User: How does an antibody grip a site made of strands rich in serine and threonine, with acidic residues nearby and few large hydrophobic side chains? The target is a bacterial BACON domain-containing protein.

Target: MEVNMSLFIKDPDATLDFAFDWSDWLATSETISSYTITAQDGITLETEAPHEQSESNGKIIYWLSGGTASSWYSVACKITTNAGRIDERTMTISVKDR

Starting Fv: VH: QVQLVQSGAEVKKPGSSVKVSCKASGGTLIRFAISWVRQAPGQGLEWMGWINAGGGKTNYAQKFQGRVIITADESSNTAYMELNSLKSEDTAVYYCAKDAPKKDGNQIEYLRGALGIWGQGTMVTVSS VL: DIVLTQTPLSLPVSLGDQASISCRSSQSLLDSGGENNLHWYLQKPGQSPKLLIYKASNRFSGVPDRFSGSGSGTDFTLKISRVEAEDLGVYFCSQNIKTNQLTFGAGTKLELK

Co-folded model of the target and the binder:
């Protein structure tokens, strides 16, 4: 299986939103019943306003802050749907001074 | 911390309708699903339906299909539940409740239907 | 529809007792991911319900460790290791294995002898 890493770039001082998007993967009436987002140590998951999480129509938005310049961090999201399907995706956050 | 504040108590006649509001403070209401749950005096909890954030998609319990309309207004940070063709059996406290993600260190966990945040309830009395 | 049966419906206790409340489901609540979609709530007199346990065994934020949940599939238990006055009220189990069929048990009233 070819693994295509989703690589995103973040300045260490930025607080940015990122998305895991299952909208094309979900069947028409299928919804996400649960998800777990796991970030590698060294980068911060934000949860408080104005950096709230959201899930709408299979698109999960989350926020990250911090990280050390010249470092890479993985963030994984695992979902379970109301049809019992399970999928996990990982994105890589490259922290770089801009 | 997100708090849900509901509209005040209502007294209604049979055959009429009621619309209860649920306003969020300290956070954005429609980021996750919003459920409505009622409790008749001295009785248990009864789920009525939910609305999915941002999309306006709804799911209603079969018992309430055709009588309940659940909506959300993003600009006012408020959800609504309208119940039509009221009967005396609809006398209850009506709650809005919201799924609440939990952060635990490097993880955030969300489970739809684990209602972590509840409004204070709205008493609706249906009598002639 | 999925029915949740709680036992007992009334549980008289003295403060400091251990308490155990059962919830039985008409269908398995274990999803394909290995998680049980069974949750526990406490409703104190005059208050809204509050979430205690989600996914059968996980304590929600701010819930004291004297509360524990266990079970899988169709049989679930909530235990309170040392009942305190603030624990009195009605306990409800709920399930959401199907997102359009959220249901609750009838409740167990935890009350003083």

Expert: Largely through hydrogen bonds. Heavy-chain CDR3 pairs with the target backbone at S33, Y35, I37 and A39, while heavy-chain CDR1 meets target E52 to E55. Numbering is sequential along each chain. All structures and outcomes here are predicted, not measured.

User: What do heavy-chain N106Y and R112K do in the first trial?

Expert: N106 hydrogen-bonds to target A39 and D41; R112 pairs with target S33 and salt-bridges E55. The variant ranks far worse than the start. It cannot be placed reliably, so contacts offer no explanation.

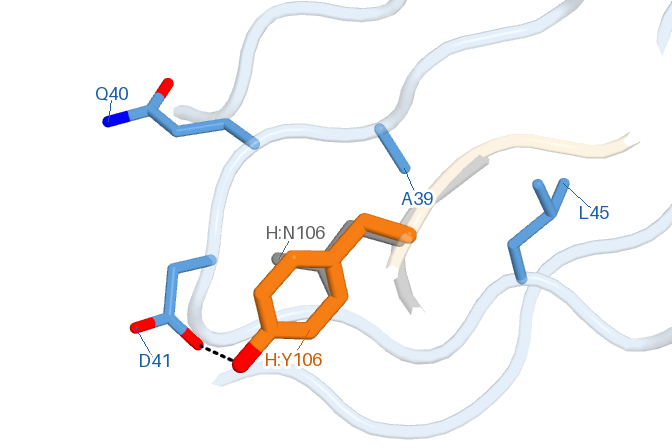
Heavy-chain N106Y near target A39 and D41, with the old side chain gray, the new orange and the target blue. In every panel, a dashed line is a polar contact in that particular model; a bond that most other predictions lack is treated as absent in the text.

User: And heavy-chain P101R, E109T and Y110M?

Expert: P101 grazes target Q53, E109 grazes target Y35 and T36, and Y110 pairs with and rests against target Y35. This is a better predicted binder and becomes the current lead. R101 hydrogen-bonds to target T47 and Q53, T109 to target T36, and M110 keeps the tyrosine's contacts. The added bonds may account for the gain.

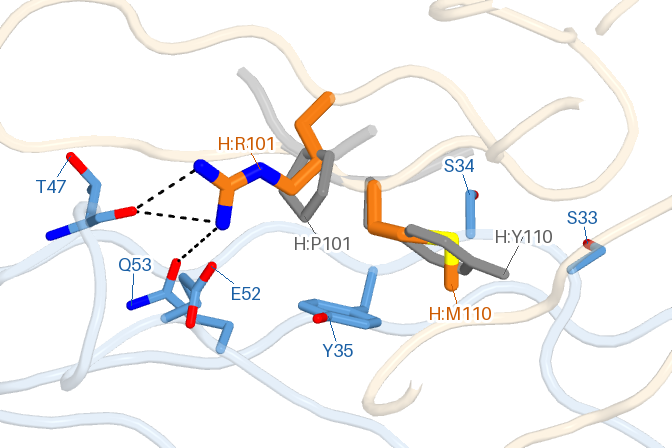
Heavy-chain Y110M and P101R near target Y35, T47 and Q53.

User: What about adding heavy-chain N52Y and G54L with light-chain G33F?

Expert: N52 hydrogen-bonds to target E55, G54 brushes target S56, and G33 brushes target G84 and I86. The combination is predicted to impair binding severely. All three new side chains lie against the target, but position 52 loses its bond to the target E55 backbone. Bulk may displace polar contacts.

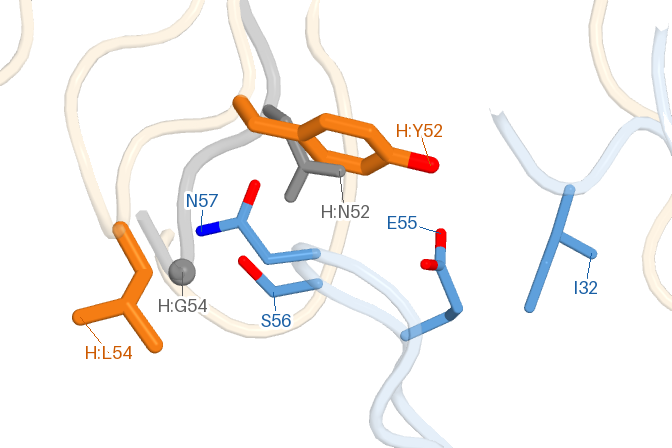
Heavy-chain N52Y and G54L near target E55 and S56.

User: How do heavy-chain T28N and R112L fare with light-chain T99Q?

Expert: T28 hydrogen-bonds to target E52, R112 engages target I32, S33 and E55, and T99 skims target N82. These mutations are expected to reduce affinity sharply. Q99 bonds to target T31, but losing the E55 salt bridge and the side-chain bond to E52 probably outweighs that.

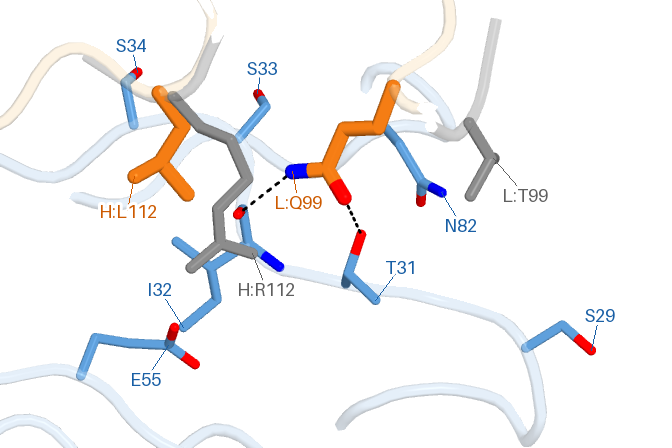
Heavy-chain R112L and light-chain T99Q near target T31, S33 and E55.

User: Heavy-chain F32L with light-chain G33H?

Expert: F32 has no stable contact in the current lead, and G33 just reaches target G84 and I86. The pair ranks far worse. H33 lies against target T80 and I86, while heavy-chain bonds to the target P50 and E55 backbones disappear, suggesting a shifted fit.

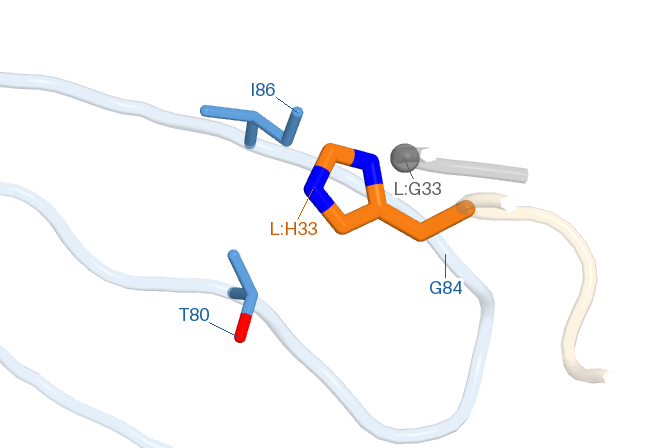
Light-chain G33H near target T80, G84 and I86.

User: What happens with heavy-chain K57L and Q107T?

Expert: K57 grazes target T31 and N57; Q107 rests on target T36 and hydrogen-bonds to T38. The change is predicted to be very damaging. T107 retains the hydrogen bond and L57 remains peripheral, so the contacts leave this large drop unexplained.

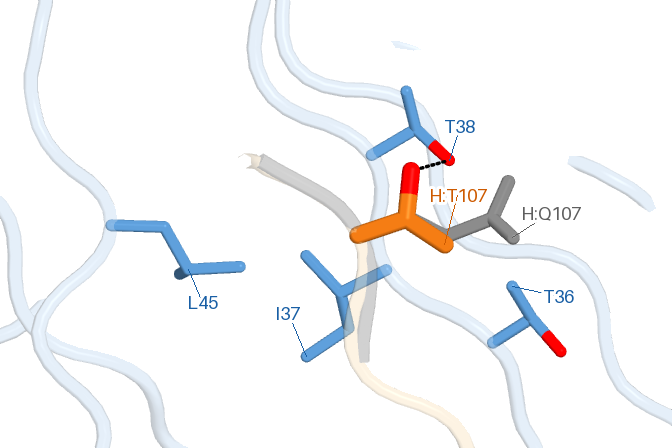
Heavy-chain Q107T near target T36 and T38.

User: And heavy-chain L111F and R112Y with light-chain S32D?

Expert: L111 skims target S33 and S34, R112 salt-bridges target E55, and light-chain S32 bonds to the target G84 backbone. The result is a much poorer predicted binder. Y112 contacts target I32, S33 and Y35 but offers E55 only a neutral hydrogen bond, and D32 loses serine's bond. Either loss could matter.

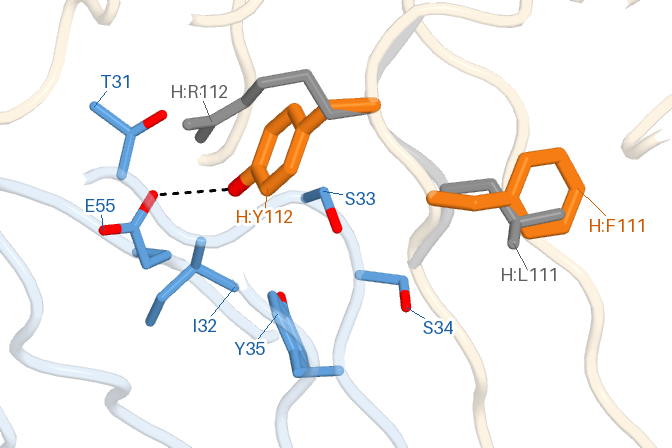
Heavy-chain R112Y and L111F near target S33, Y35 and E55.

User: What about heavy-chain G27V and N106T?

Expert: G27 brushes target A49 and E52, while N106 now bonds to the target backbone at A39, Q40, I43 and L45. This trial ranks far worse. V27 leans on target E52, and T106 bonds only to target A39. Threonine probably cannot reproduce the amide's network.

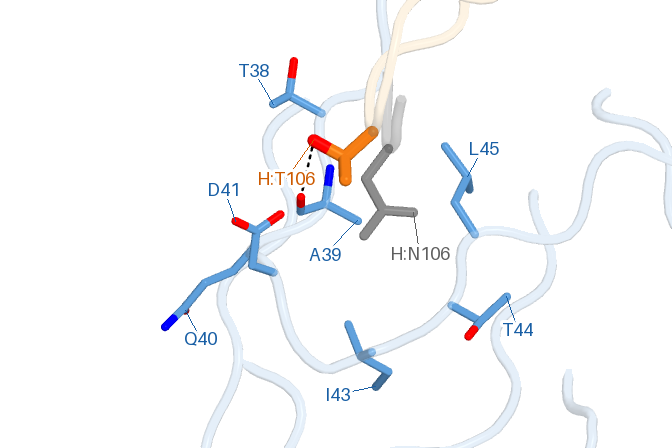
Heavy-chain N106T near target A39, Q40, I43 and L45.

User: Heavy-chain G27Y with Q107V?

Expert: G27 lies at the fringe of target A49 and E52; Q107 contacts target T36 and T38. Together the mutations are predicted to impair binding. Y27 gains little, and V107 touches target T38 without hydrogen-bonding, which may be the cost.

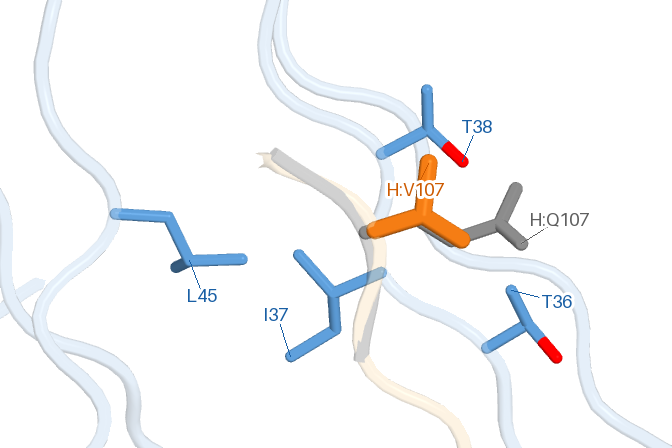
Heavy-chain Q107V near target T36 and T38.

User: Heavy-chain G55D with Q107S?

Expert: The G55 backbone bonds to target S56, and Q107 again contacts target T36 and T38. This pair is expected to enhance affinity and joins the current lead. D55 bonds to target S56 and N57, S107 keeps a bond to target T38, and heavy-chain K57 and R101 gain target N57 and E48, respectively. Short polar groups seem to fit, though neither mutation is tested alone.

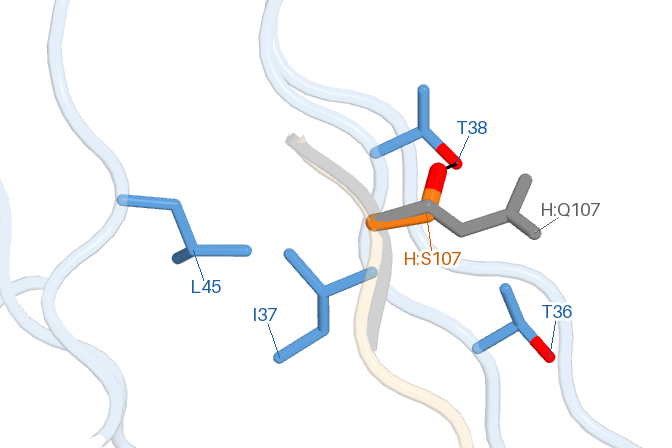
Heavy-chain Q107S near target T36 and T38.

User: What do heavy-chain K103F and L111Y do?

Expert: K103 lies against target T47 and hydrogen-bonds to it; L111 grazes target S33 and S34. The variant ranks worse. Y111 adds little, while F103 keeps the packing but cannot form the bond, a plausible penalty.

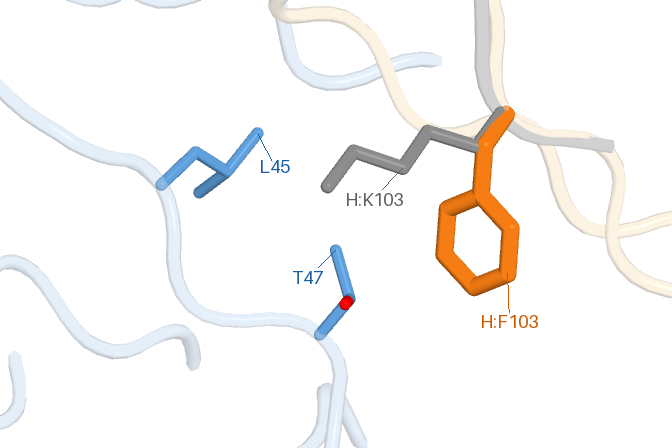
Heavy-chain K103F near target L45 and T47.

User: And heavy-chain N106E with S107Y?

Expert: N106 holds its backbone network around target A39, and S107 bonds to target T38. These mutations are predicted to be highly damaging. No dependable pose emerges, though glutamate's inability to donate side-chain hydrogen bonds, or tyrosine's bulk, could contribute.

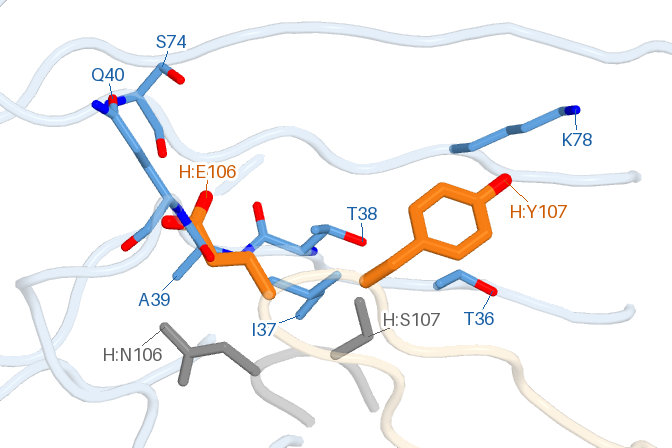
Heavy-chain N106E and S107Y, overlaid on the earlier pose, near target T38 and A39.

User: How about heavy-chain G26A, D55L and I108V?

Expert: G26 skims target A49 and E52, and D55 bonds to target S56 and N57. I108 pairs with target I37 and nestles against L45, T47 and Q53. This is a poorer predicted binder. L55 trades hydrogen bonds for packing against target T31 and E55, and V108 no longer reaches target T47; both may count.

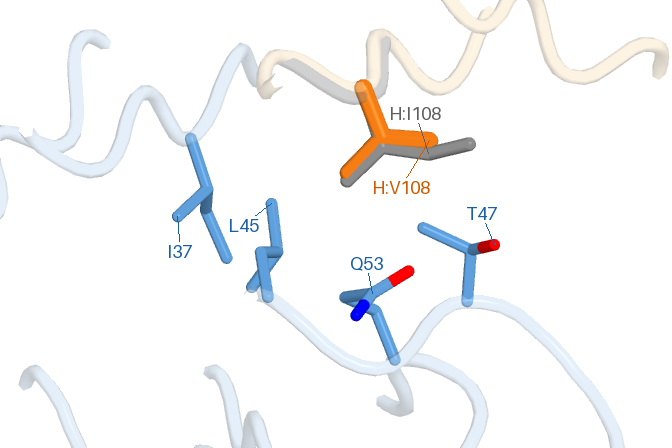
Heavy-chain I108V near target I37, L45, T47 and Q53.

User: Heavy-chain G54A with D55Y?

Expert: G54 brushes target S56, to which D55 bonds. The pair is expected to reduce affinity. A54 pairs with target N57 and Y55 bonds to target I32 and E55, but heavy-chain R31 loses target P50 and E52. Local gains apparently come at a neighboring loop's expense.

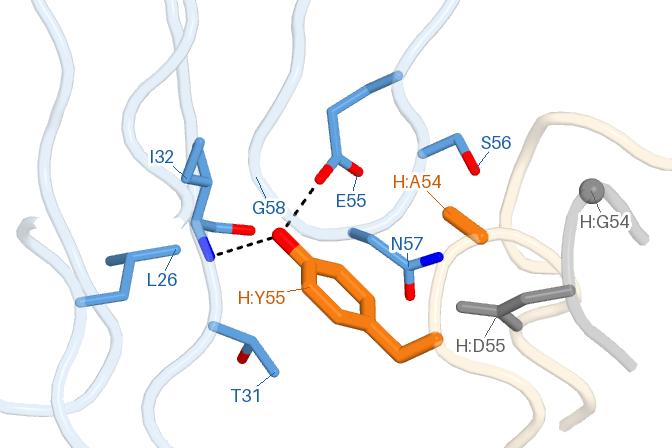
Heavy-chain D55Y and G54A near target I32, E55 and N57, with the old binder overlaid on the new pose.

User: What about heavy-chain I108A with light-chain T99S?

Expert: I108 sits against target L45, T47 and Q53; T99 grazes target T31 and N82. The design ranks worse. A108 retains only backbone pairing with target I37, suggesting that side-chain packing matters too.

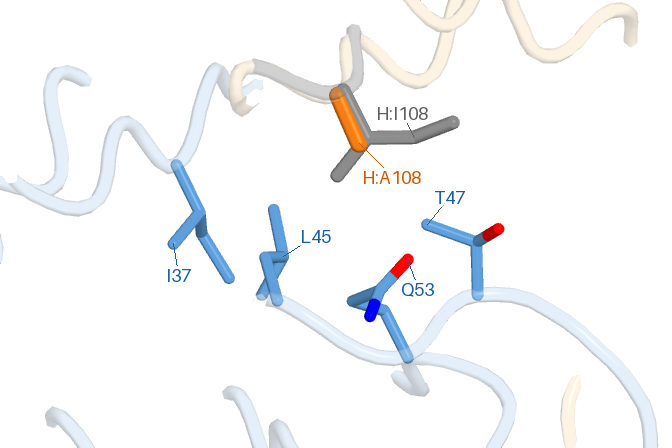
Heavy-chain I108A near target I37, L45, T47 and Q53.

User: And heavy-chain L29I with light-chain D31N?

Expert: Neither original residue contacts the target consistently. The mutations are predicted to be advantageous and enter the current lead. N31 rests on target G84, and light-chain G33 gains a backbone bond there. Removing a charge may let this loop settle closer, although I29 could act indirectly.

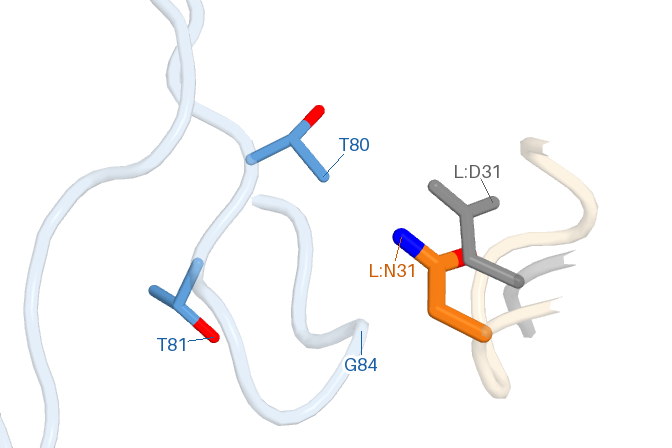
Light-chain D31N near target T80, T81 and G84.

User: What do heavy-chain G27R, R31K and L111G do?

Expert: R31 bonds to the target P50 and E52 backbones and salt-bridges E52; G27 and L111 make only glancing contacts. Predicted binding is greatly impaired. R27 meets target P50, but K31 merely brushes target S54 and E55, and heavy-chain T28 loses target E52. Lysine probably cannot replace arginine's spread of hydrogen-bond donors.

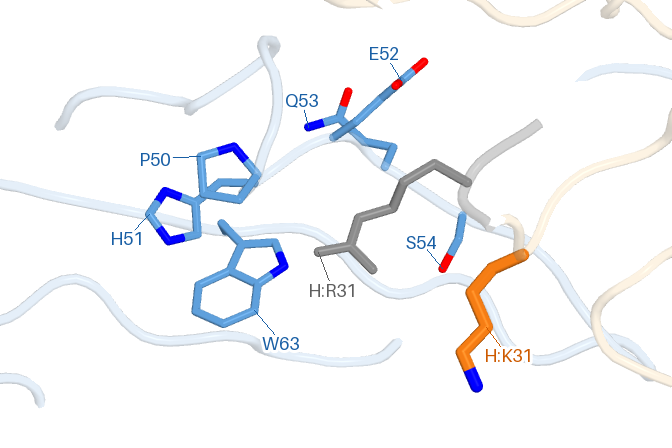
Heavy-chain R31K near target P50, E52 and S54.

User: Which design ranks best overall?

Expert: The current lead, ranking far better than the start, with a confidently predicted interface. It carries heavy-chain L29I, G55D, P101R, Q107S, E109T and Y110M, plus light-chain D31N.

Final Fv: VH: QVQLVQSGAEVKKPGSSVKVSCKASGGTIIRFAISWVRQAPGQGLEWMGWINAGDGKTNYAQKFQGRVIITADESSNTAYMELNSLKSEDTAVYYCAKDARKKDGNSITMLRGALGIWGQGTMVTVSS VL: DIVLTQTPLSLPVSLGDQASISCRSSQSLLNSGGENNLHWYLQKPGQSPKLLIYKASNRFSGVPDRFSGSGSGTDFTLKISRVEAEDLGVYFCSQNIKTNQLTFGAGTKLELK

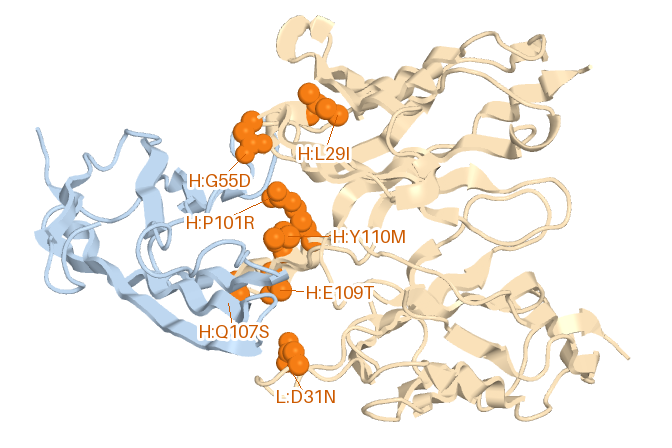
The final complex, with the target pale blue, the binder pale orange and mutated side chains as orange spheres.

User: What does this target want from a binder?

Expert: Mutations come in groups, so individual preferences are inferences. The predictions favor heavy-chain CDR3 pairing along target S33 to A39. In that loop they favor an amide at 106, a small hydroxyl side chain at 107, isoleucine's hydrophobic bulk at 108, hydrogen-bonding groups at 101 and 109, and arginine at 112 facing target E55.

On the flanks, they favor heavy-chain T28 and R31 at target E52, polar heavy-chain N52 and D55 at target E55 and S56, and neutral, compact light-chain N31, S32 and G33 around target G84. They disfavor crowding these flanks with large side chains or trading hydrogen bonds and salt bridges for hydrophobic contact.